The starting design was a 90-residue helical minibinder against a Csa3 CRISPR-associated Rossmann-like domain-containing protein from Aciduliprofundum.

Target: MVNRHEEIKMKLLSTLGWTSKVVIEAAKKLKPDENVVFYGYVNDEEKEKVEKALNEVKKELSNVKAVQVDPMNFYDCITKVNEHIDNTSVANITGGTKIMSFSLALKAALMDIPIIYLVTENGKTTIKRVPIRLSTSQRNFFKMNESDSTAVQILQALIHSQGGKMDMKTLKSKLNKGYSTISDAKSRLILANLIREEKNGRTKILVANSAAYLFGGNAL

Starting design: QDDDSEDLIEFLELMLKDVSNEKAKTEEKAEDAPDDSDEKKKAKKAVQLLKEIIELLEIAIQLAKEGKNEEAQEYIFLIFIYMVMLELLQ

Computed backbone of the complex, before any changes:
Amino acid sequence: MVNRHEEIKMKLLSTLGWTSKVVIEAAKKLKPDENVVFYGYVNDEEKEKVEKALNEVKKELSNVKAVQVDPMNFYDCITKVNEHIDNTSVANITGGTKIMSFSLALKAALMDIPIIYLVTENGKTTIKRVPIRLSTSQRNFFKMNESDSTAVQILQALIHSQGGKMDMKTLKSKLNKGYSTISDAKSRLILANLIREEKNGRTKILVANSAAYLFGGNAL
Amino acid sequence: QDDDSEDLIEFLELMLKDVSNEKAKTEEKAEDAPDDSDEKKKAKKAVQLLKEIIELLEIAIQLAKEGKNEEAQEYIFLIFIYMVMLELLQ
């Protein structure tokens, strides 16, 4: 952020789990103009703990917008983060589930938004900057999600197959697309490090890497 | 600014400490669980994921110490994915 503009306004985005302290302490130190807090639960027991933490945040901080997410659904989390993140934002990834925190971190890294993490040592809480960056190939893949339906279809086919694997002939037939269309999308996915090729004799097998499973909707 | 490598190393070493402590606790849980239990099976799978996360962390830390920050960042992406998988297992 070498050519930083003078910022009058700051939005602090935080993921919230059961502990309000990490959200409250970050806001007290950074003094943002707006707090957006992502929260979620999967059952009634978790609901009670999370809502208690959220109430504590609202009691201690002004200008809080609470955004409910499915804490175990990467797509829901990143979609709702995308609705609120902008170029005035700072991303606090300390709380919540790792799915929630990674969704926020990934979108912040894509937009070159600062990412922070709170550390408590010997009773002292400090803000650490986490310089997470996506590679060029990873950036390209995330940008093409909306415009590259063939790449998305390949990923969906692989992550729902046995062993995350499928040969090119089966994939072509399943997607009802030409070899050149499949091959072009395959090349983009390999560049993004989301899939790899393996050989079984003369047959090329596409294999989903672990990162591909983030894009299977509720597949994580 | 010039401290991006130092901040990255500090973050990764903190994660390594936390993951190593969790691995030790999970190994104890796996040893104490009844044979053939679902608890023991889950704990053993978690220990294996924690071991893999530690290996990735050690590689990323070494790359960052060598000033190869872009290469270290690719391992951070994999580390995050493995941590998500660990959370889903538990």

The binder's first helix lay against a target strand region and loop, including Y117, V119, K128, V130 and P131. Its third helix presented F77, F80, I81, V84 and L88 to a largely hydrophobic surface around target I99, F102, F142 and L214. All structures and binding effects here were computed, and none was measured. Each mutant was compared with its parent, the best design up to that point.

## Mutant 1: M85I+L88F

Predicted binding under M85I+L88F was roughly preserved. In the parent's third helix, M85 touched target S210 and L88 touched target I99. Both replacements stayed hydrophobic, but the mutant could not be placed reliably, so the tie said little about their fit. The parent was kept.

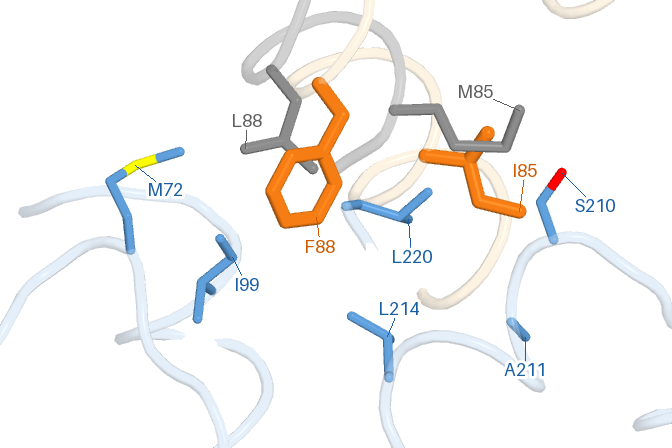
M85I+L88F near target I99, S210 and L214, with old side chains gray, new ones orange and target residues blue. Dashes in these pictures mark polar contacts in a single prediction; the description keeps to bonds found in a majority of the models.

## Mutant 2: L14M+E87Q

I'd call L14M+E87Q a predicted loser for binding. Binder L14 had touched target V119, while E87 lay against target T97 and K98 and hydrogen-bonded to the K98 backbone. Removing a negative charge beside lysine may have hurt, but the mutant's pose was uncertain and neither mutation was tested alone.

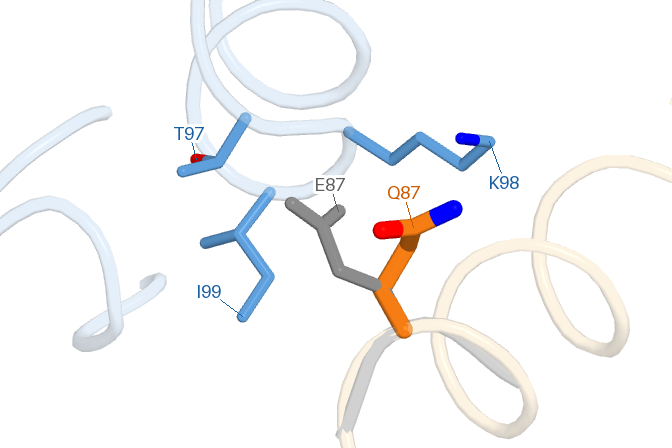
E87Q, laid onto the parent's pose, beside target T97, K98 and I99.

## Mutant 3: F80L+L88K

F80L+L88K showed a loss in computed affinity. Binder F80 had rested against target F102 and I132, and L88 against target I99. Shrinking one hydrophobic side chain and charging another plausibly weakened this packing, though no dependable pose emerged to show it.

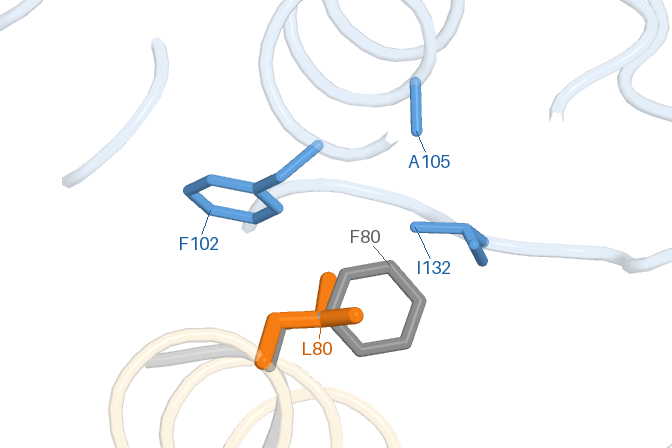
F80L, laid onto the parent's pose, near target F102, A105 and I132.

## Mutant 4: D3E+F77K

D3E+F77K left a weaker predicted binder. Binder D3, in the first helix, had no stable target contact, whereas F77 met target F102, Q138 and F142. Putting a charge among aromatic rings seemed the likelier cause, but the new arrangement was unresolved.

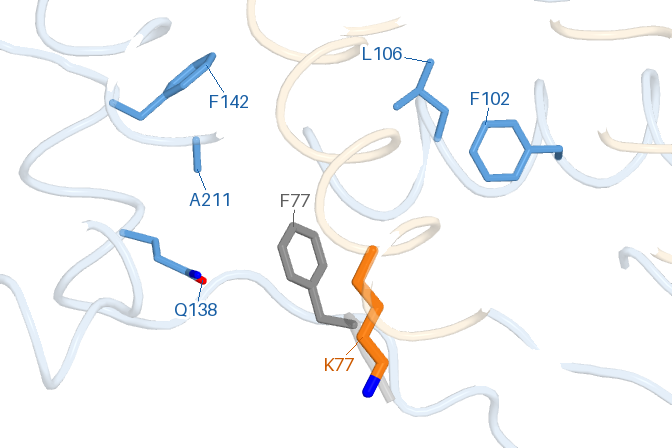
F77K among target F102, L106, Q138 and F142.

## Mutant 5: L8H

Relative to the parent, L8H lowered predicted affinity. Binder L8 had leaned on target P131. Proline's ring offers a nonpolar surface, which probably suited leucine better than the more polar histidine, although the mutant had no trustworthy pose.

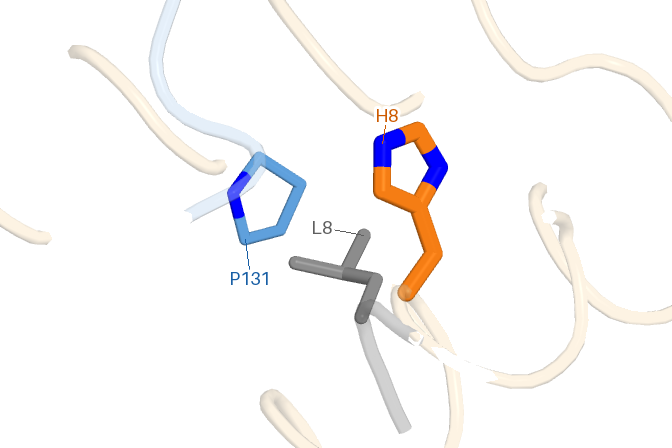
L8H beside target P131.

## Mutant 6: F11L

Judged against the parent, F11L conferred diminished binding in the model. Binder F11 had contacted target Y117 and V130. Leucine kept the hydrophobic character, so the ring's size or flat shape may have mattered. The new contacts could not be established.

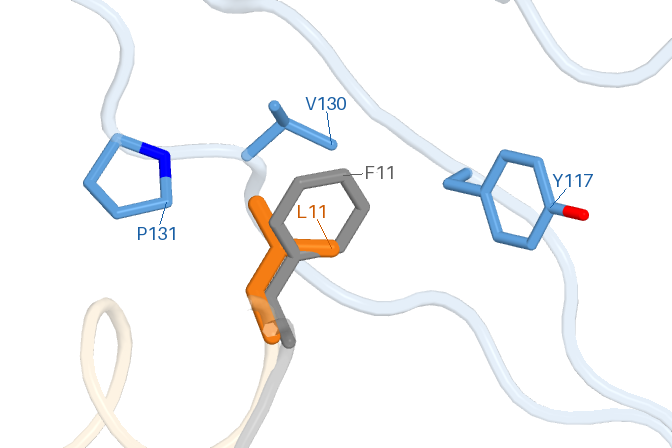
F11L near target Y117, V130 and P131.

## Mutant 7: D7V+F77N

Modelled binding under D7V+F77N was impaired, and the pose was uncertain. Binder D7 had only grazed target R129, and valine removed its complementary charge. Asparagine, like lysine earlier, replaced F77 with a polar group beside target F102 and F142. Both results suggested a need for hydrophobic bulk, though neither isolated position 77.

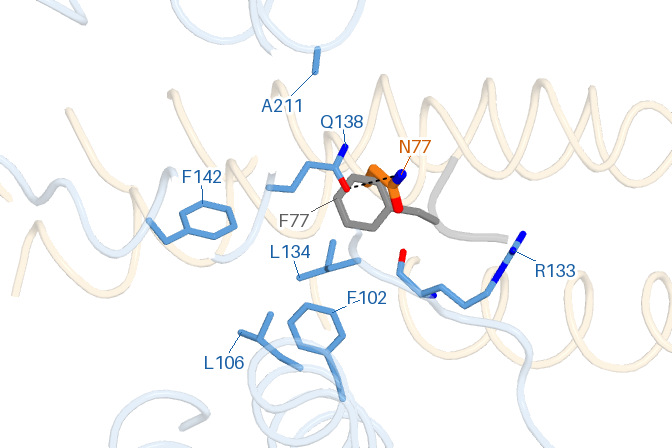
F77N near target F102, L106, Q138 and F142.

## Mutant 8: V84M

I'd call V84M a predicted winner for binding, by a large margin. Midway along the third helix's contact patch, valine had touched target K98, I99 and F102. Methionine gave up K98, kept I99 and F102, and reached target F74 and L214. Its long, flexible chain apparently filled hydrophobic space beyond valine's reach.

Neighbors gained too: binder F80 now met target L106, and M85 met target A211 and L214. This mutant became the parent.

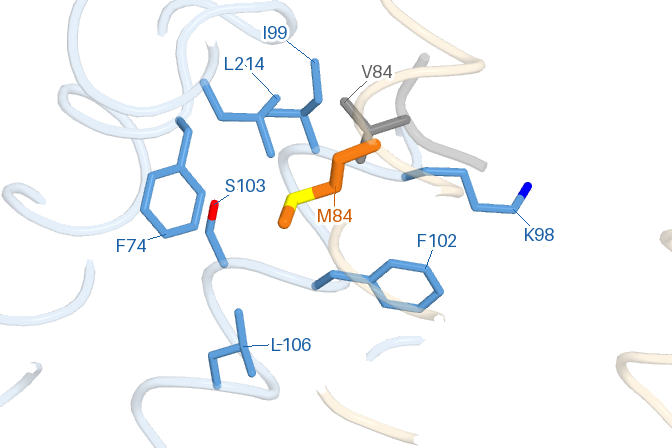
V84M among target F74, I99, F102 and L214.

## Mutant 9: D3L

D3L showed a large loss in computed affinity. Binder D3 had only brushed target R129, while leucine settled against target P131 and the pose shifted. Despite new contacts elsewhere, the salt bridges from binder D4 to target R133 and from binder D7 to target R129 disappeared, as did D7's contact with P131. A local hydrophobic gain seemed to have disrupted more valuable charge pairing.

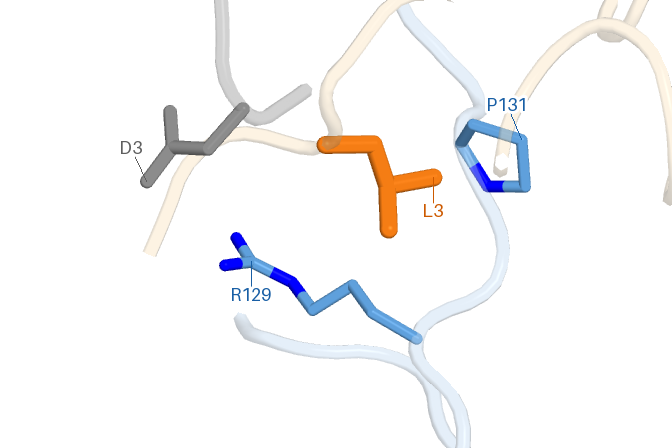
D3L near target R129 and P131.

## Mutant 10: L8G+M15P

L8G+M15P left a far weaker predicted binder, with no reliable placement. Glycine removed the side chain that had touched target P131, and proline replaced a methionine that just reached target F102. Both residues tend to destabilize helices, so the binder's first helix may itself have suffered.

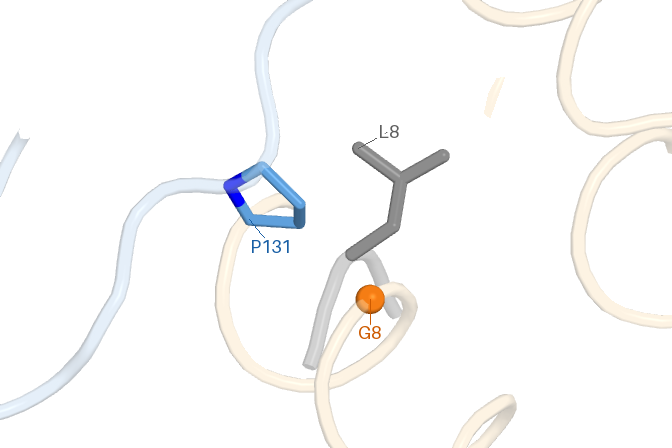
L8G, laid onto the parent's pose, beside target P131.

## Mutant 11: D7W+Q73S

Relative to the parent, D7W+Q73S lowered predicted affinity. Binder W7 traded aspartate's salt bridge with target R129 and contact with P131 for packing against V119 and K128 and a hydrogen bond to the R129 backbone. In the third helix, S73 still hydrogen-bonded to the target backbone at P131 and R133 but lacked glutamine's packing against I132 and R133.

The pose shifted, breaking the bridges from binder D4 to target R133 and binder E10 to target K128, and bringing E10 near the like-charged target E121. Poorer charge pairing may have outweighed the new contacts.

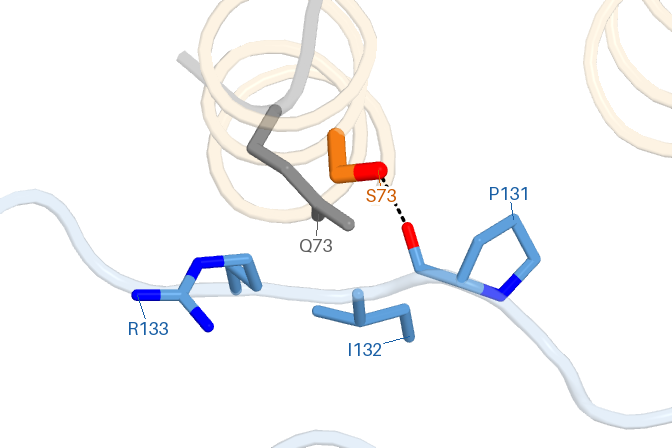
Q73S beside target P131, I132 and R133.

## Mutant 12: M15S+L88Y

Judged against the parent, M15S+L88Y conferred greatly diminished binding in the model. Binder M15 had been marginal to the interface, while L88 now nestled among target M72, I99 and L214. Tyrosine's hydroxyl may have suited that nonpolar site poorly, but the pose was unresolved and M15S could also have contributed.

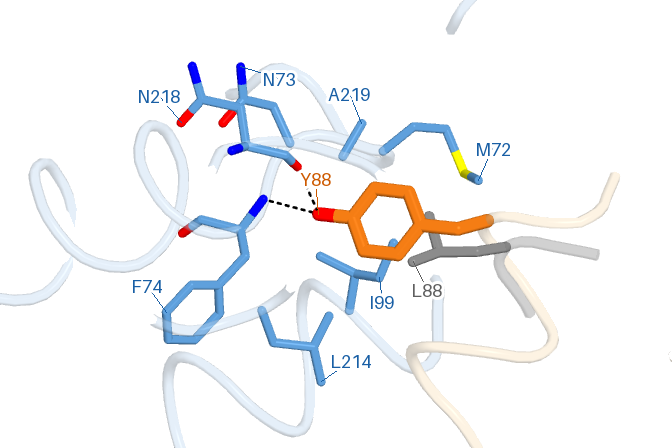
L88Y near target M72, F74, I99 and L214.

## Mutant 13: D7E+V47I

Predicted binding under D7E+V47I was improved. Binder E7 kept the salt bridge with target R129 and the contact with P131, and its longer chain also lay against R129. Position 47, in the second helix, had no stable target contact before or after. Glutamate's reach offered a plausible explanation, but an indirect effect of isoleucine could not be excluded. Both mutations passed into the new parent.

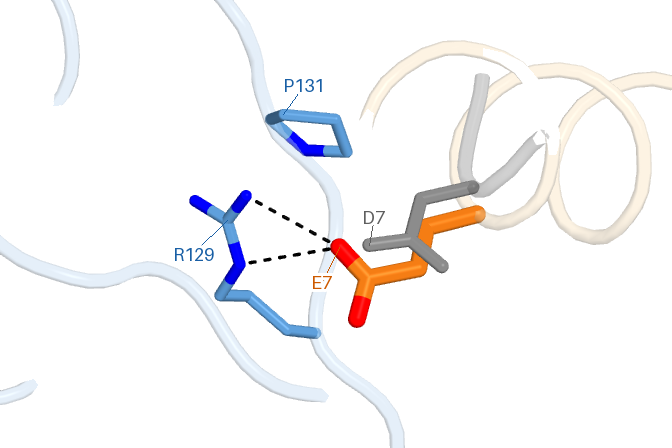
D7E beside target R129 and P131.

## Mutant 14: I61K+F80M

I'd call I61K+F80M a predicted loser for binding. Binder position 61, in the second helix, stayed off the interface. M80 retained target F102 and I132 but lost L106. Binder F11 gained target P131, while D4 lost its bridge to target R129 and E10 its packing against target K128. As with F80L, the ring may have been missed, though a second mutation again clouded the cause.

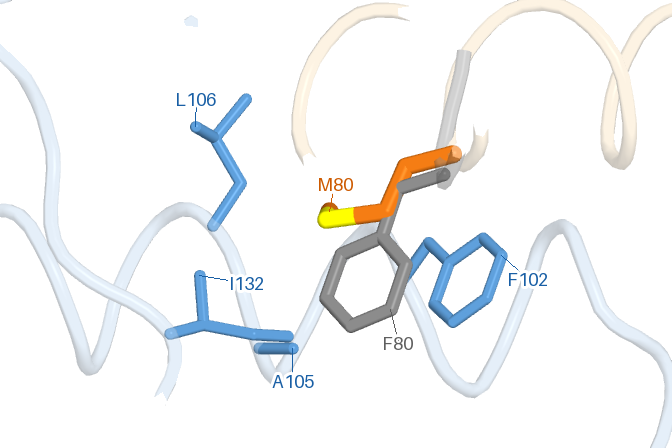
F80M near target F102, L106 and I132.

## Mutant 15: E10L+M84I

E10L+M84I showed a large loss in computed affinity. Binder L10 still touched target K128 but could not form a salt bridge. I84 kept target F102 and L214 while losing F74 and I99, suggesting that isoleucine, branched near the backbone like valine, lacked methionine's reach. Binder E74, F80 and M85 also lost contacts with target Q138, L106 and A211, respectively. Either mutation, or both, could have driven the decline.

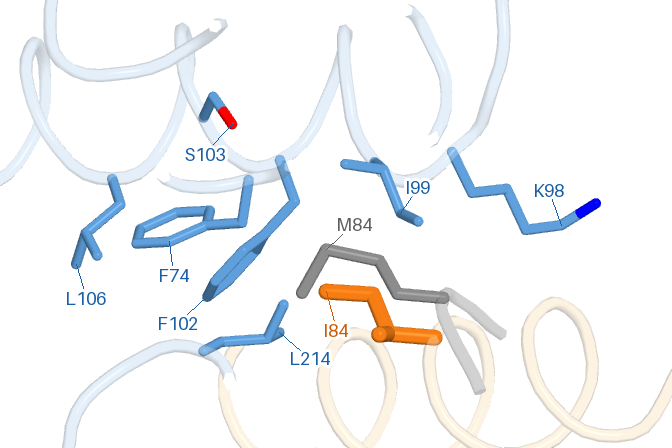
M84I among target F74, I99, F102 and L214.

## What the predictions favored

The best design was mutant 13, carrying D7E+V47I+V84M. It had a confidently modelled interface and far better predicted binding than the start.

Final design: QDDDSEELIEFLELMLKDVSNEKAKTEEKAEDAPDDSDEKKKAKKAIQLLKEIIELLEIAIQLAKEGKNEEAQEYIFLIFIYMMMLELLQ

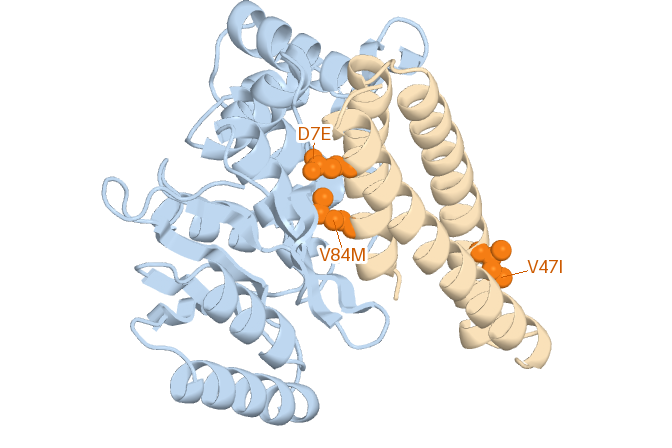
The final complex, with the target pale blue, the binder pale orange and side chains differing from the start as orange spheres.

The predictions favored a long, flexible hydrophobic side chain at binder position 84, reaching target F74, I99, F102 and L214. Around it, they supported phenylalanines at 77 and 80 and a nonpolar residue at 88, although those positions changed only in double mutants. Binder Q73 and E87 flanked this patch with hydrogen bonds to the target backbone.

On the binder's first helix, the models preferred leucine at 8 against target P131 and phenylalanine at 11 against target Y117 and V130, with acidic residues at 4, 7 and 10 pairing with target R129 and K128. The changes to avoid, by these predictions, were polar or charged groups in the hydrophobic patch, short branched residues at 84, helix breakers, and hydrophobic replacements that sacrificed the salt bridges.